# Minibinder variants against a response regulatory domain-containing protein from Alphaproteobacteria

Target sequence: MLHRDRVLIVDDEFIIAQTLCVYVEDLGLTVCGTAASADEAVALAVDQRPFIVLMDMRLQGDRDGVDASQEIHERVGSKVVFITGSREPATLARIEGDHPSAVLFKPISEGQLVAVIRRLLEEDPGA

Starting binder: QELEEEEEEEEDEEAEEKFITYMEQFMQLVEKLMEKAIRNKGPNPEEIIERIKKLMIEFIEMLIEFLYEFEEKKKKRRRRRKRR

The predicted pose of the binder on its target:
Amino acid sequence: MLHRDRVLIVDDEFIIAQTLCVYVEDLGLTVCGTAASADEAVALAVDQRPFIVLMDMRLQGDRDGVDASQEIHERVGSKVVFITGSREPATLARIEGDHPSAVLFKPISEGQLVAVIRRLLEEDPGA
Amino acid sequence: QELEEEEEEEEDEEAEEKFITYMEQFMQLVEKLMEKAIRNKGPNPEEIIERIKKLMIEFIEMLIEFLYEFEEKKKKRRRRRKRR
């Protein structure tokens, strides 16, 4: 059972993570946690069962955002939105192979994030 | 020699731009949190103050790291030029 009001934020840059927290809270949603590594992200996703995960590609440790997202798809089924600073073709191809719900590029405006989150909530109203 | 100097200048400019962007993001976030505290929107004021404290600590740490790295690059460049 996924919690429609819960959003997990995965970004190893503290200021970006906190900015995303404010954007999510302004929507009336709950940030169920923040993670800076793939292992942390997966653990929080399994425990908190968020409807949406905001996922950075570069994380602390050996595993990246796609590694984390693949495990979250398999174990939880959350909607994953990638937020990346990279436009490198190899990075984008790796992200697209994960079949995320959306891909946004840094710097992220509040309006861009709000639009994506509202779209995902509308597309799956029965969760 | 001239290419090496251009690469060093380009790297310095990129590092400065990244730090300026980081600083702008920090200032915008603090401003938004202060607005919430003043207008009584969102979490209670005590929670917002604690979040601002954490942000200030993080910013100061990043600022100190930036300044140390900048000074270390200057020392290495002066040492290389003196050896020649």
């Amino acid at each position: 059972m996924l919690h429609r009001d819960r959003v997990l934020i995965v970004d190893d840059e503290f200021i970006i993570a906190q900015t995303l927290c404010v954007y999510v809270e302004d929507l009336g949603l709950t940030v169920c946690g923040t993670a800076a590594s793939a292992d942390e992200a997966v653990a929080l996703a399994v425990d908190q069962r968020p409807f949406i995960v905001l996922m950075d590609m570069r994380l602390q440790g050996d595993r990246d955002g796609v590694d984390a997202s693949q495990e979250i798809h398999e174990r939880v089924g959350s909607k994953v939105v990638f937020i990346t600073g990279s436009r490198e073709p190899a990075t984008l191809a790796r992200i697209e192979g994960d079949h995320p719900s959306a891909v946004l590029f840094k710097p992220i405006s509040e309006g861009q994030l709000v639009a994506v989150i509202r779209r995902l909530l509308e597309e799956d109203p029965g969760a | 020699q001239e290419l090496e100097e251009e690469e060093e200048e380009e790297e310095d400019e990129e590092a400065e731009e990244k730090f300026i962007t980081y600083m702008e993001q920090f200032m915008q976030l603090v401003e938004k949190l202060m607005e919430k505290a003043i207008r009584n929107k969102g979490p209670n004021p005590e929670e917002i103050i604690e979040r601002i404290k954490k942000l200030m600590i993080e910013f100061i740490e990043m600022l100190i790291e930036f300044l140390y790295e900048f000074e270390e690059k200057k020392k290495k460049r002066r040492r290389r030029r003196k050896r020649r």

All structures and binding effects described here are computed predictions rather than measurements.

## Variant 1

Q: The starting binder is our first template. Its Phe26 grazes target Ile15, and its Leu55 packs against target Phe14 and Gln18. Do F26H and L55N together make it stick better?

A: No, predicted binding worsens. The variant has no reliable pose. Polar replacements probably suit this hydrophobic patch poorly, though either could be responsible.

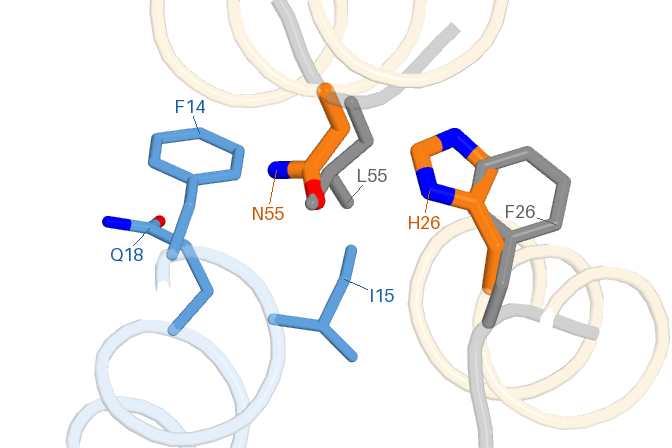
F26H and L55N near target Phe14, Ile15 and Gln18, with old side chains gray, new ones orange and target residues blue. The close-ups each come from a single predicted structure, whose polar contacts are dashed; the description keeps to bonds found in a majority of the models.

## Variant 2

Q: Binder Glu58, in the second helix, rests on target Phe14. Does E58L reduce affinity?

A: No, predicted affinity stays about the same, so the template stands. Leu58 also rests on Phe14, and nearby gains and losses may cancel: binder Arg51 hydrogen-bonds to target Gln18, while binder Lys32 loses its salt bridge to target Asp26.

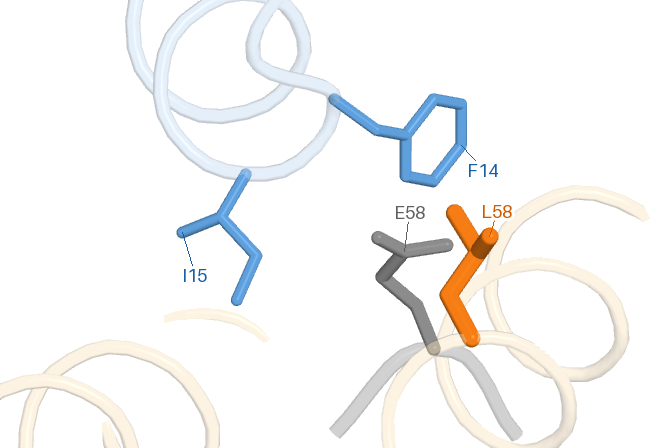
E58L beside target Phe14 and Ile15.

## Variant 3

Q: Binder Arg51 forms a salt bridge with target Glu25. Up, down or flat: binding after R51V?

A: Down, in the prediction, with no trustworthy pose. Short, uncharged valine cannot make that salt bridge, which likely explains the loss.

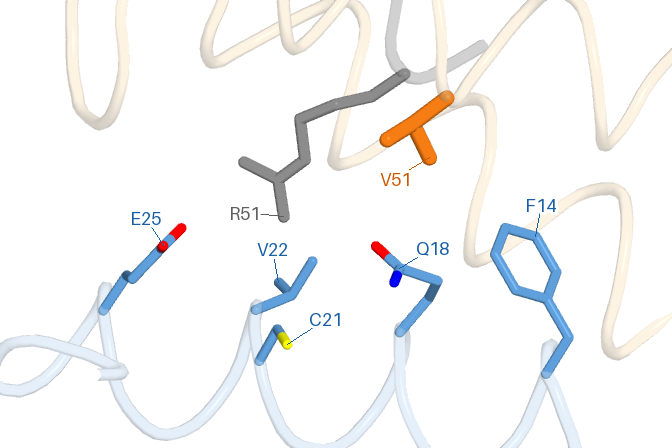
R51V near target Gln18, Val22 and Glu25.

## Variant 4

Q: In the binder's first helix, Lys32 touches target Val22 and pairs with target Asp26 and Glu110, while Leu33 brushes Val22. Do K32H and L33Y weaken or strengthen the grip?

A: They weaken the predicted grip, and the binder cannot be placed confidently. Lost charge at 32 or crowding at 33 could be the cause.

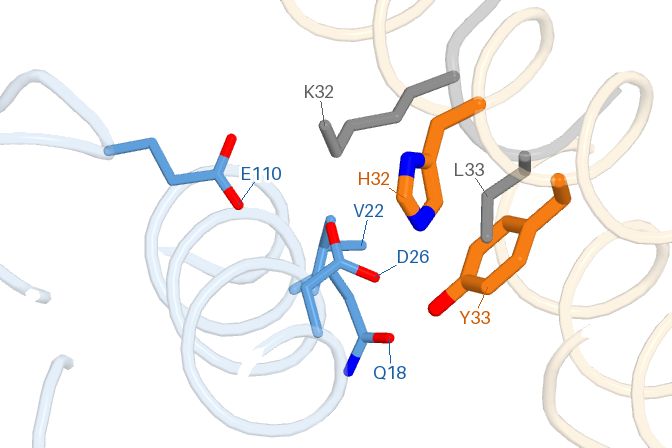
K32H and L33Y near target Val22, Asp26 and Glu110.

## Variant 5

Q: Binder Lys32 bridges to target Asp26 and Glu110, and binder Glu58 lies on target Phe14. Briefly: K32G with E58Q, and binding?

A: The pair impairs predicted binding and leaves the pose uncertain. Glycine gives up the lysine's contacts and may loosen the helix, but its effect cannot be separated from that of Gln58.

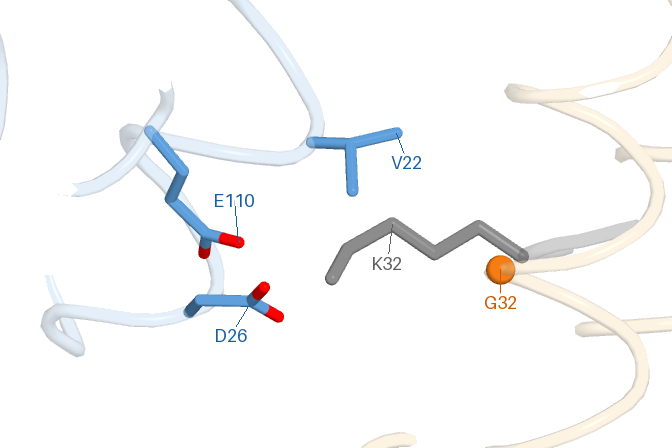
K32G near target Val22, Asp26 and Glu110.

## Variant 6

Q: Binder Leu29 packs against target Gln18, Thr19 and Val22, while binder Met62 makes no lasting target contact. What happens with L29V and M62N?

A: Predicted binding improves, and this variant becomes the template. Val29 touches target Ile15, Gln18 and Thr19, and Asn62 makes no lasting contact. Binder Gln25 now meets target Ile15 and hydrogen-bonds to Thr19, while binder Gln28 hydrogen-bonds to target Tyr23. The smaller valine may let the helix settle closer.

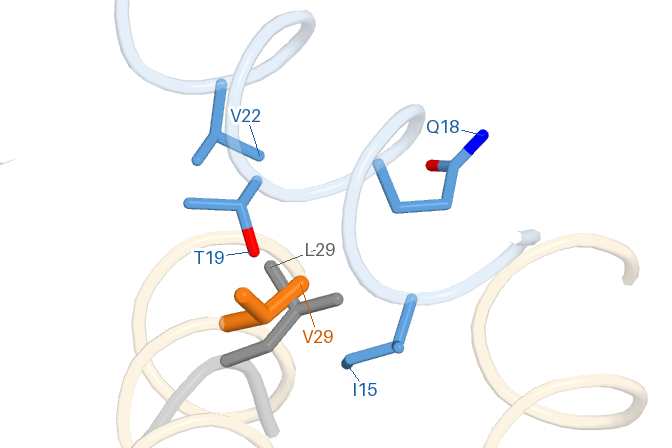
L29V among target Ile15, Gln18, Thr19 and Val22.

## Variant 7

Q: Binder Phe26 skims target Ile15, and binder Lys54 leans on target Phe14. Do F26L and K54S help the binder stick?

A: No, predicted binding is far worse, with no dependable pose. Both replacements shrink side chains beside hydrophobic target residues, which may leave that surface poorly covered.

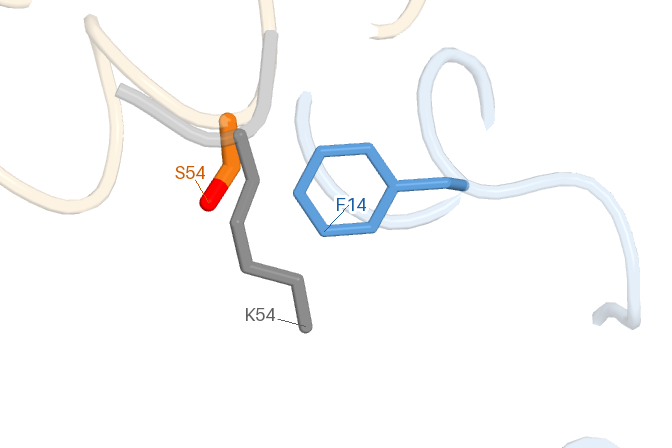
K54S beside target Phe14.

## Variant 8

Q: Binder Gln28 hydrogen-bonds to target Tyr23, and binder Leu33 packs against target Val22. Do Q28L and L33I reduce affinity?

A: Yes, predicted affinity falls sharply, and no convincing pose emerges. Leucine cannot make the hydrogen bond, and isoleucine, branched near the backbone, may fit Val22 poorly. Either could matter.

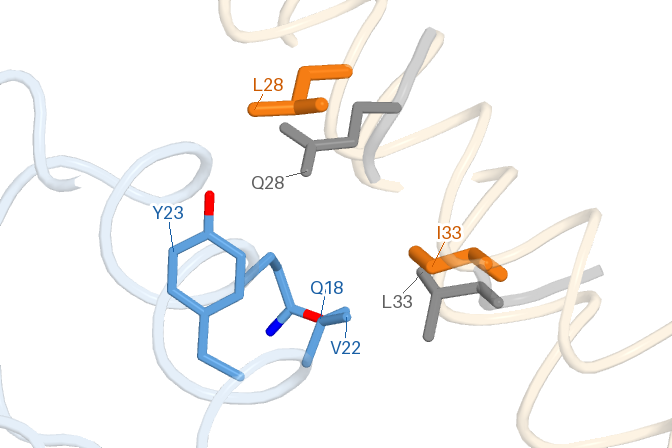
Q28L and L33I near target Val22 and Tyr23.

## Variant 9

Q: Binder Gln28 bonds to target Tyr23. Binder Arg51 packs against and hydrogen-bonds to target Gln18, and pairs with Glu25. Up, down or flat after Q28E and R51H?

A: Far down, in the prediction, with the pose unresolved. Histidine lacks arginine's reach and steady charge, and Glu28 adds negative charge near an acidic surface. Both plausibly contribute.

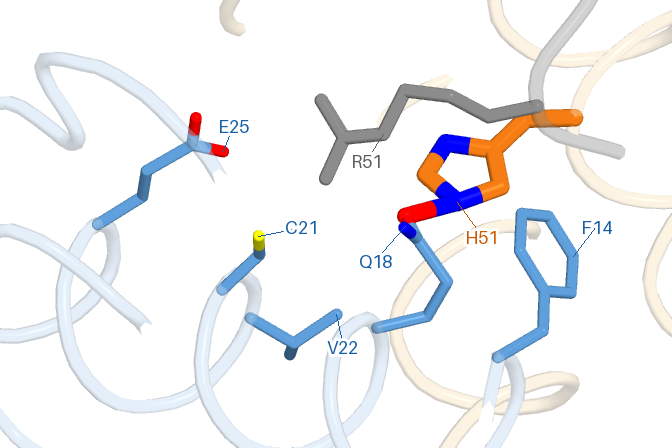
R51H near target Gln18, Val22 and Glu25.

## Variant 10

Q: Binder Val29 sits against target Ile15, Gln18 and Thr19. Does V29L weaken or strengthen the grip?

A: It weakens the modelled grip. Leu29 keeps Ile15 and Gln18 but loses Thr19, and the hydrogen bonds from binder Gln25 and Gln28 disappear. Because Asn62 is unchanged, this isolates a preference for valine at 29, probably for its compactness.

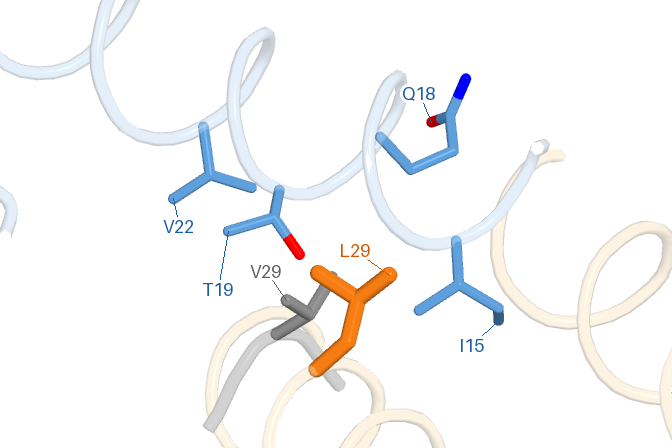
V29L among target Ile15, Gln18, Thr19 and Val22.

## Variant 11

Q: Binder Lys32 pairs with target Asp26 and Glu110, and both it and binder Leu33 touch target Val22. Briefly: K32Y with L33V, and binding?

A: Little predicted effect, so the template stays. Tyr32 spreads across target Val22, Tyr23, Asp26 and Glu110, hydrogen-bonding to Asp26, and Val33 still touches Val22. Losing the salt bridges and the hydrogen bonds from binder Gln25 and Gln28 may offset that packing.

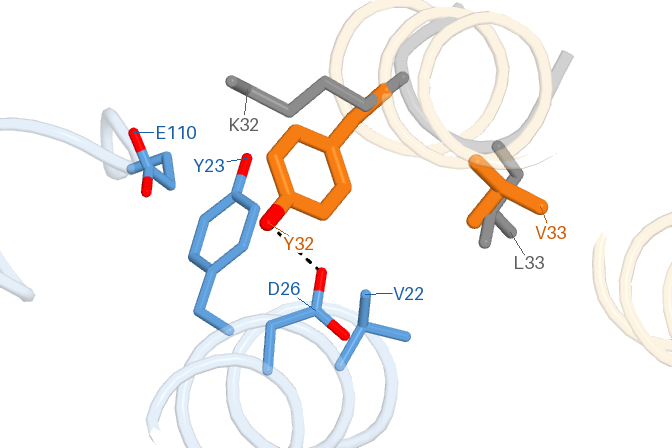
K32Y and L33V near target Val22, Tyr23, Asp26 and Glu110, with the old binder laid onto the new pose.

## Variant 12

Q: Binder Gln25 touches target Ile15 and hydrogen-bonds to Thr19. Binder Lys36 forms salt bridges with target Glu25 and Asp26. What happens with Q25E and K36S?

A: Predicted binding gets much weaker, with no credible pose. Likely costs are a charge placed against Ile15 and the salt bridges that serine cannot make.

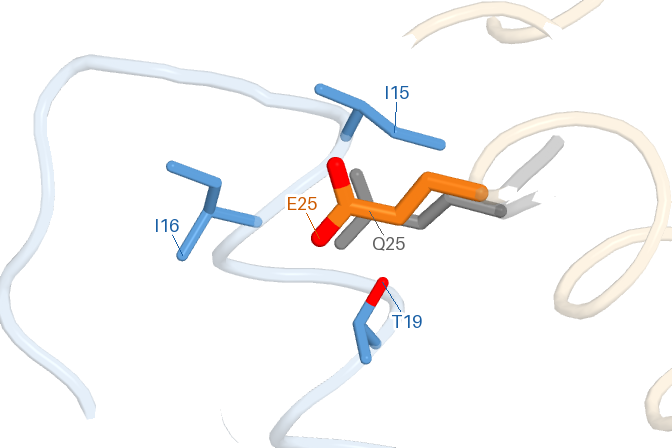
Q25E near target Ile15, Ile16 and Thr19.

## Variant 13

Q: Binder Lys54 lies against target Phe14. Does K54Y make the binder stick better?

A: No, predicted binding stays roughly where it was, and lysine is kept. Tyr54 also lies against Phe14, so the ring may simply substitute for lysine's hydrocarbon stem.

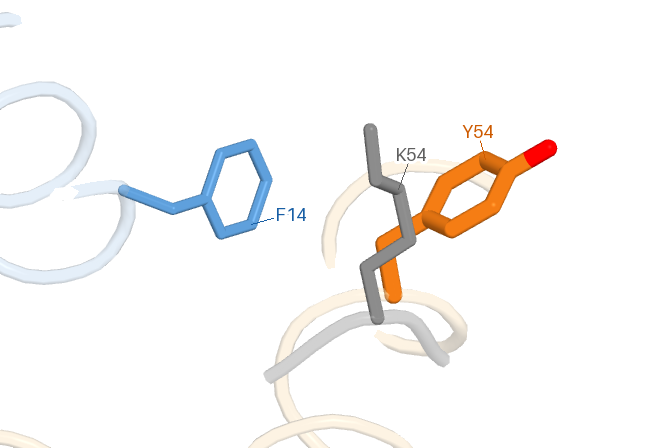
K54Y beside target Phe14.

## Variant 14

Q: Binder Lys32 contacts target Val22 and pairs with Asp26 and Glu110. Does K32Y alone reduce affinity?

A: No, it raises predicted affinity, giving a new template. Tyr32 covers target Val22, Tyr23, Asp26 and Glu110 and hydrogen-bonds to Asp26. Binder Thr21 reaches target Lys106, and binder Tyr22 reaches target Glu13. This broader packing seems to outweigh the lost salt bridges and the lost hydrogen bonds from binder Gln25 and Gln28. Variant 11 differs only by L33V, so valine there apparently cancels the gain.

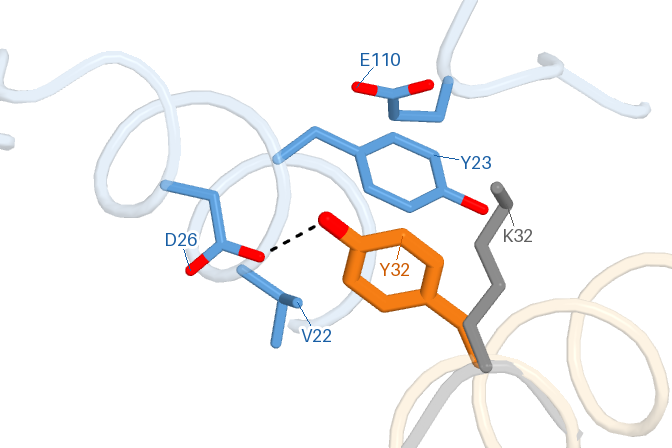
K32Y near target Val22, Tyr23, Asp26 and Glu110, with the old binder laid onto the new pose.

## Variant 15

Q: Binder Tyr32 spans target Val22, Tyr23, Asp26 and Glu110, while binder Glu58 touches target Phe14 and Ile15. Up, down or flat after Y32M and E58R?

A: Steeply down, in the prediction. Met32 reaches only target Thr19 and Val22, and Arg58 keeps only Phe14. Losing tyrosine's ring and hydrogen bond probably hurts, although arginine may share the blame.

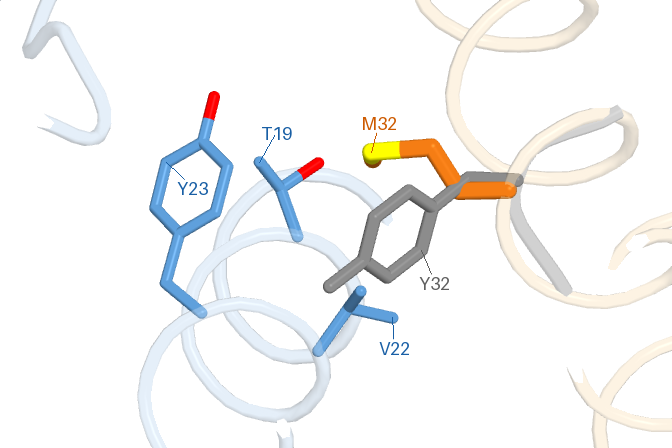
Y32M near target Thr19, Val22 and Tyr23, with the old binder laid onto the new pose.

## Variant 16

Q: Binder Glu24 rests on target Pro107, and binder Leu55 on target Ile15 and Gln18. Do E24S and L55F weaken or strengthen the grip?

A: They greatly weaken the predicted grip. Both positions keep their partners and Phe55 adds target Thr19, but binder Tyr22 loses target Ile16. The bulkier ring may wedge the helices apart, though the contacts hardly explain so large a drop.

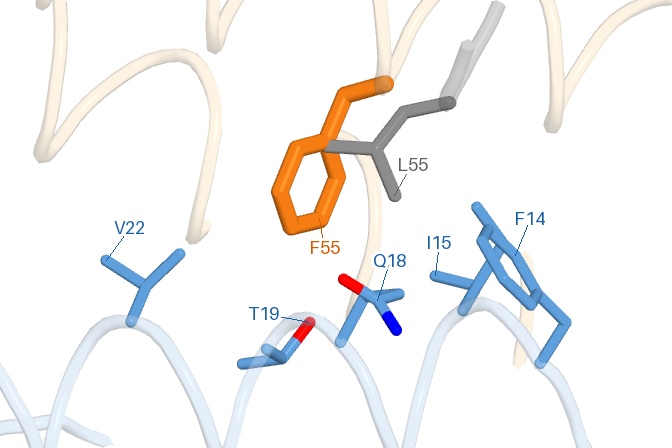
L55F near target Ile15, Gln18 and Thr19.

## Variant 17

Q: Binder Phe19, in the first helix, has no persistent target contact. Briefly: F19V and binding?

A: It impairs predicted binding. Val19 has no persistent contact either, but binder Tyr22 loses target Ile16 while binder Gln25 gains target Ile15. The effect is probably indirect, perhaps through the binder's own packing.

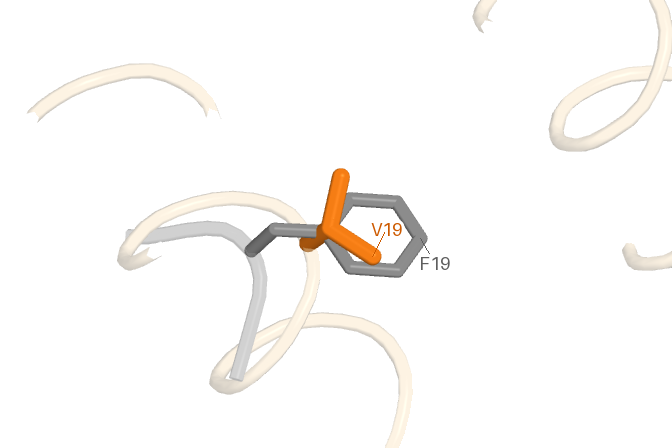
F19V, with no target residue close enough to be drawn.

## Variant 18

Q: Binder Lys54 now only grazes target Phe14, while binder Glu58 packs against target Phe14 and Ile15. What happens with K54F and E58G?

A: Predicted binding improves, and both replacements enter the template. Phe54 packs against target Phe14 and Gln18, while Gly58 scarcely meets Phe14. Binder Gln25 gains target Ile15 as binder Leu55 loses it. Glycine may make room for the ring, but neither replacement is tested alone.

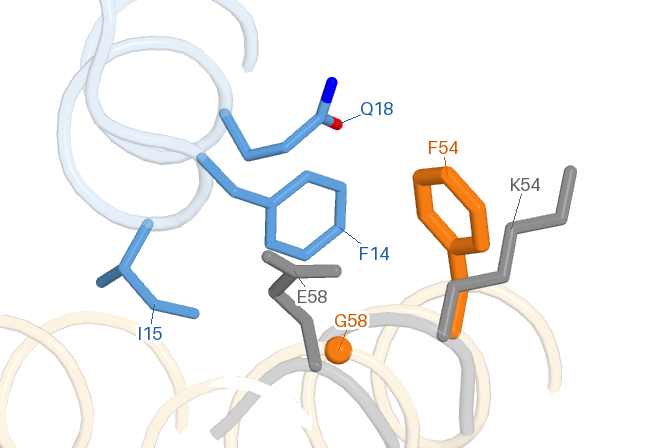
K54F and E58G near target Phe14, Ile15 and Gln18.

## Variant 19

Q: Binder Phe26 and Phe59, on different helices, both pack against target Ile15. Do F26Y and F59L make the binder stick better?

A: No, predicted binding is much worse. Tyr26 still meets Ile15, but Leu59 loses steady contact, and binder Tyr22 loses target Ile16. Thinner cover over Ile15 or a poorly accommodated hydroxyl could be responsible.

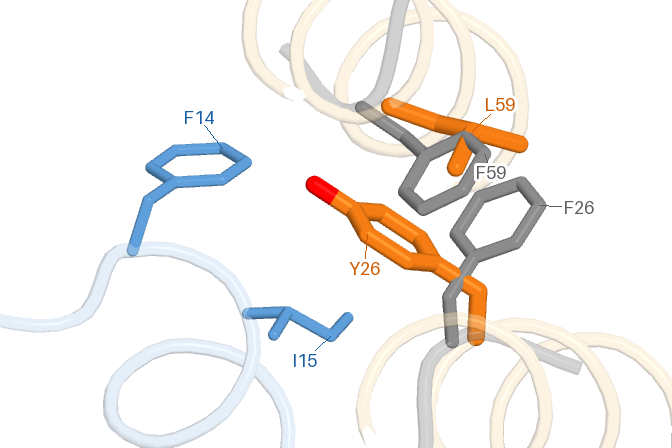
F26Y and F59L near target Phe14 and Ile15.

## The resulting design

The best design is variant 18, carrying L29V, K32Y, K54F, E58G and M62N. It has a confidently modelled interface and is predicted to bind far better than the starting binder.

Final sequence: QELEEEEEEEEDEEAEEKFITYMEQFMQVVEYLMEKAIRNKGPNPEEIIERIKFLMIGFIENLIEFLYEFEEKKKKRRRRRKRR

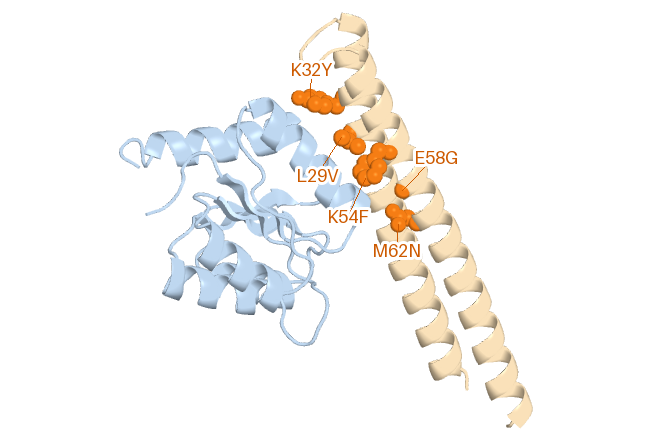
The whole final complex, with the target pale blue, the binder pale orange and side chains that differ from the start as orange spheres.

## What this target wants

The predictions favor hydrophobic cover over target Phe14 and Ile15. Binder Tyr22, Phe26 and Phe59 gather on Ile15, with Tyr22 also hydrogen-bonding to its backbone. Phe54, accompanied by Gly58, covers target Phe14 and joins binder Leu55 against target Gln18.

Along the binder's first helix, they favor compact valine at 29 against target Thr19 and Val22, tyrosine at 32 for broad packing and a hydrogen bond to target Asp26, and leucine at 33 against Val22. Neutral binder Gln25 lies among target Ile15, Ile16, Thr19, Pro107 and Ile108, bonding to the backbone of Ile108.

At the acidic edge, long, positive side chains appear best: binder Arg51 for target Glu25, and binder Lys36 for target Asp26.

The predictions disfavor valine at binder positions 19 and 51, leucine at 29, and valine at 33 beside Tyr32. Replacing binder Phe26, Leu55 or Phe59, making Gln25 or Gln28 acidic, and shortening Lys36 also look risky, although that evidence comes only from paired replacements.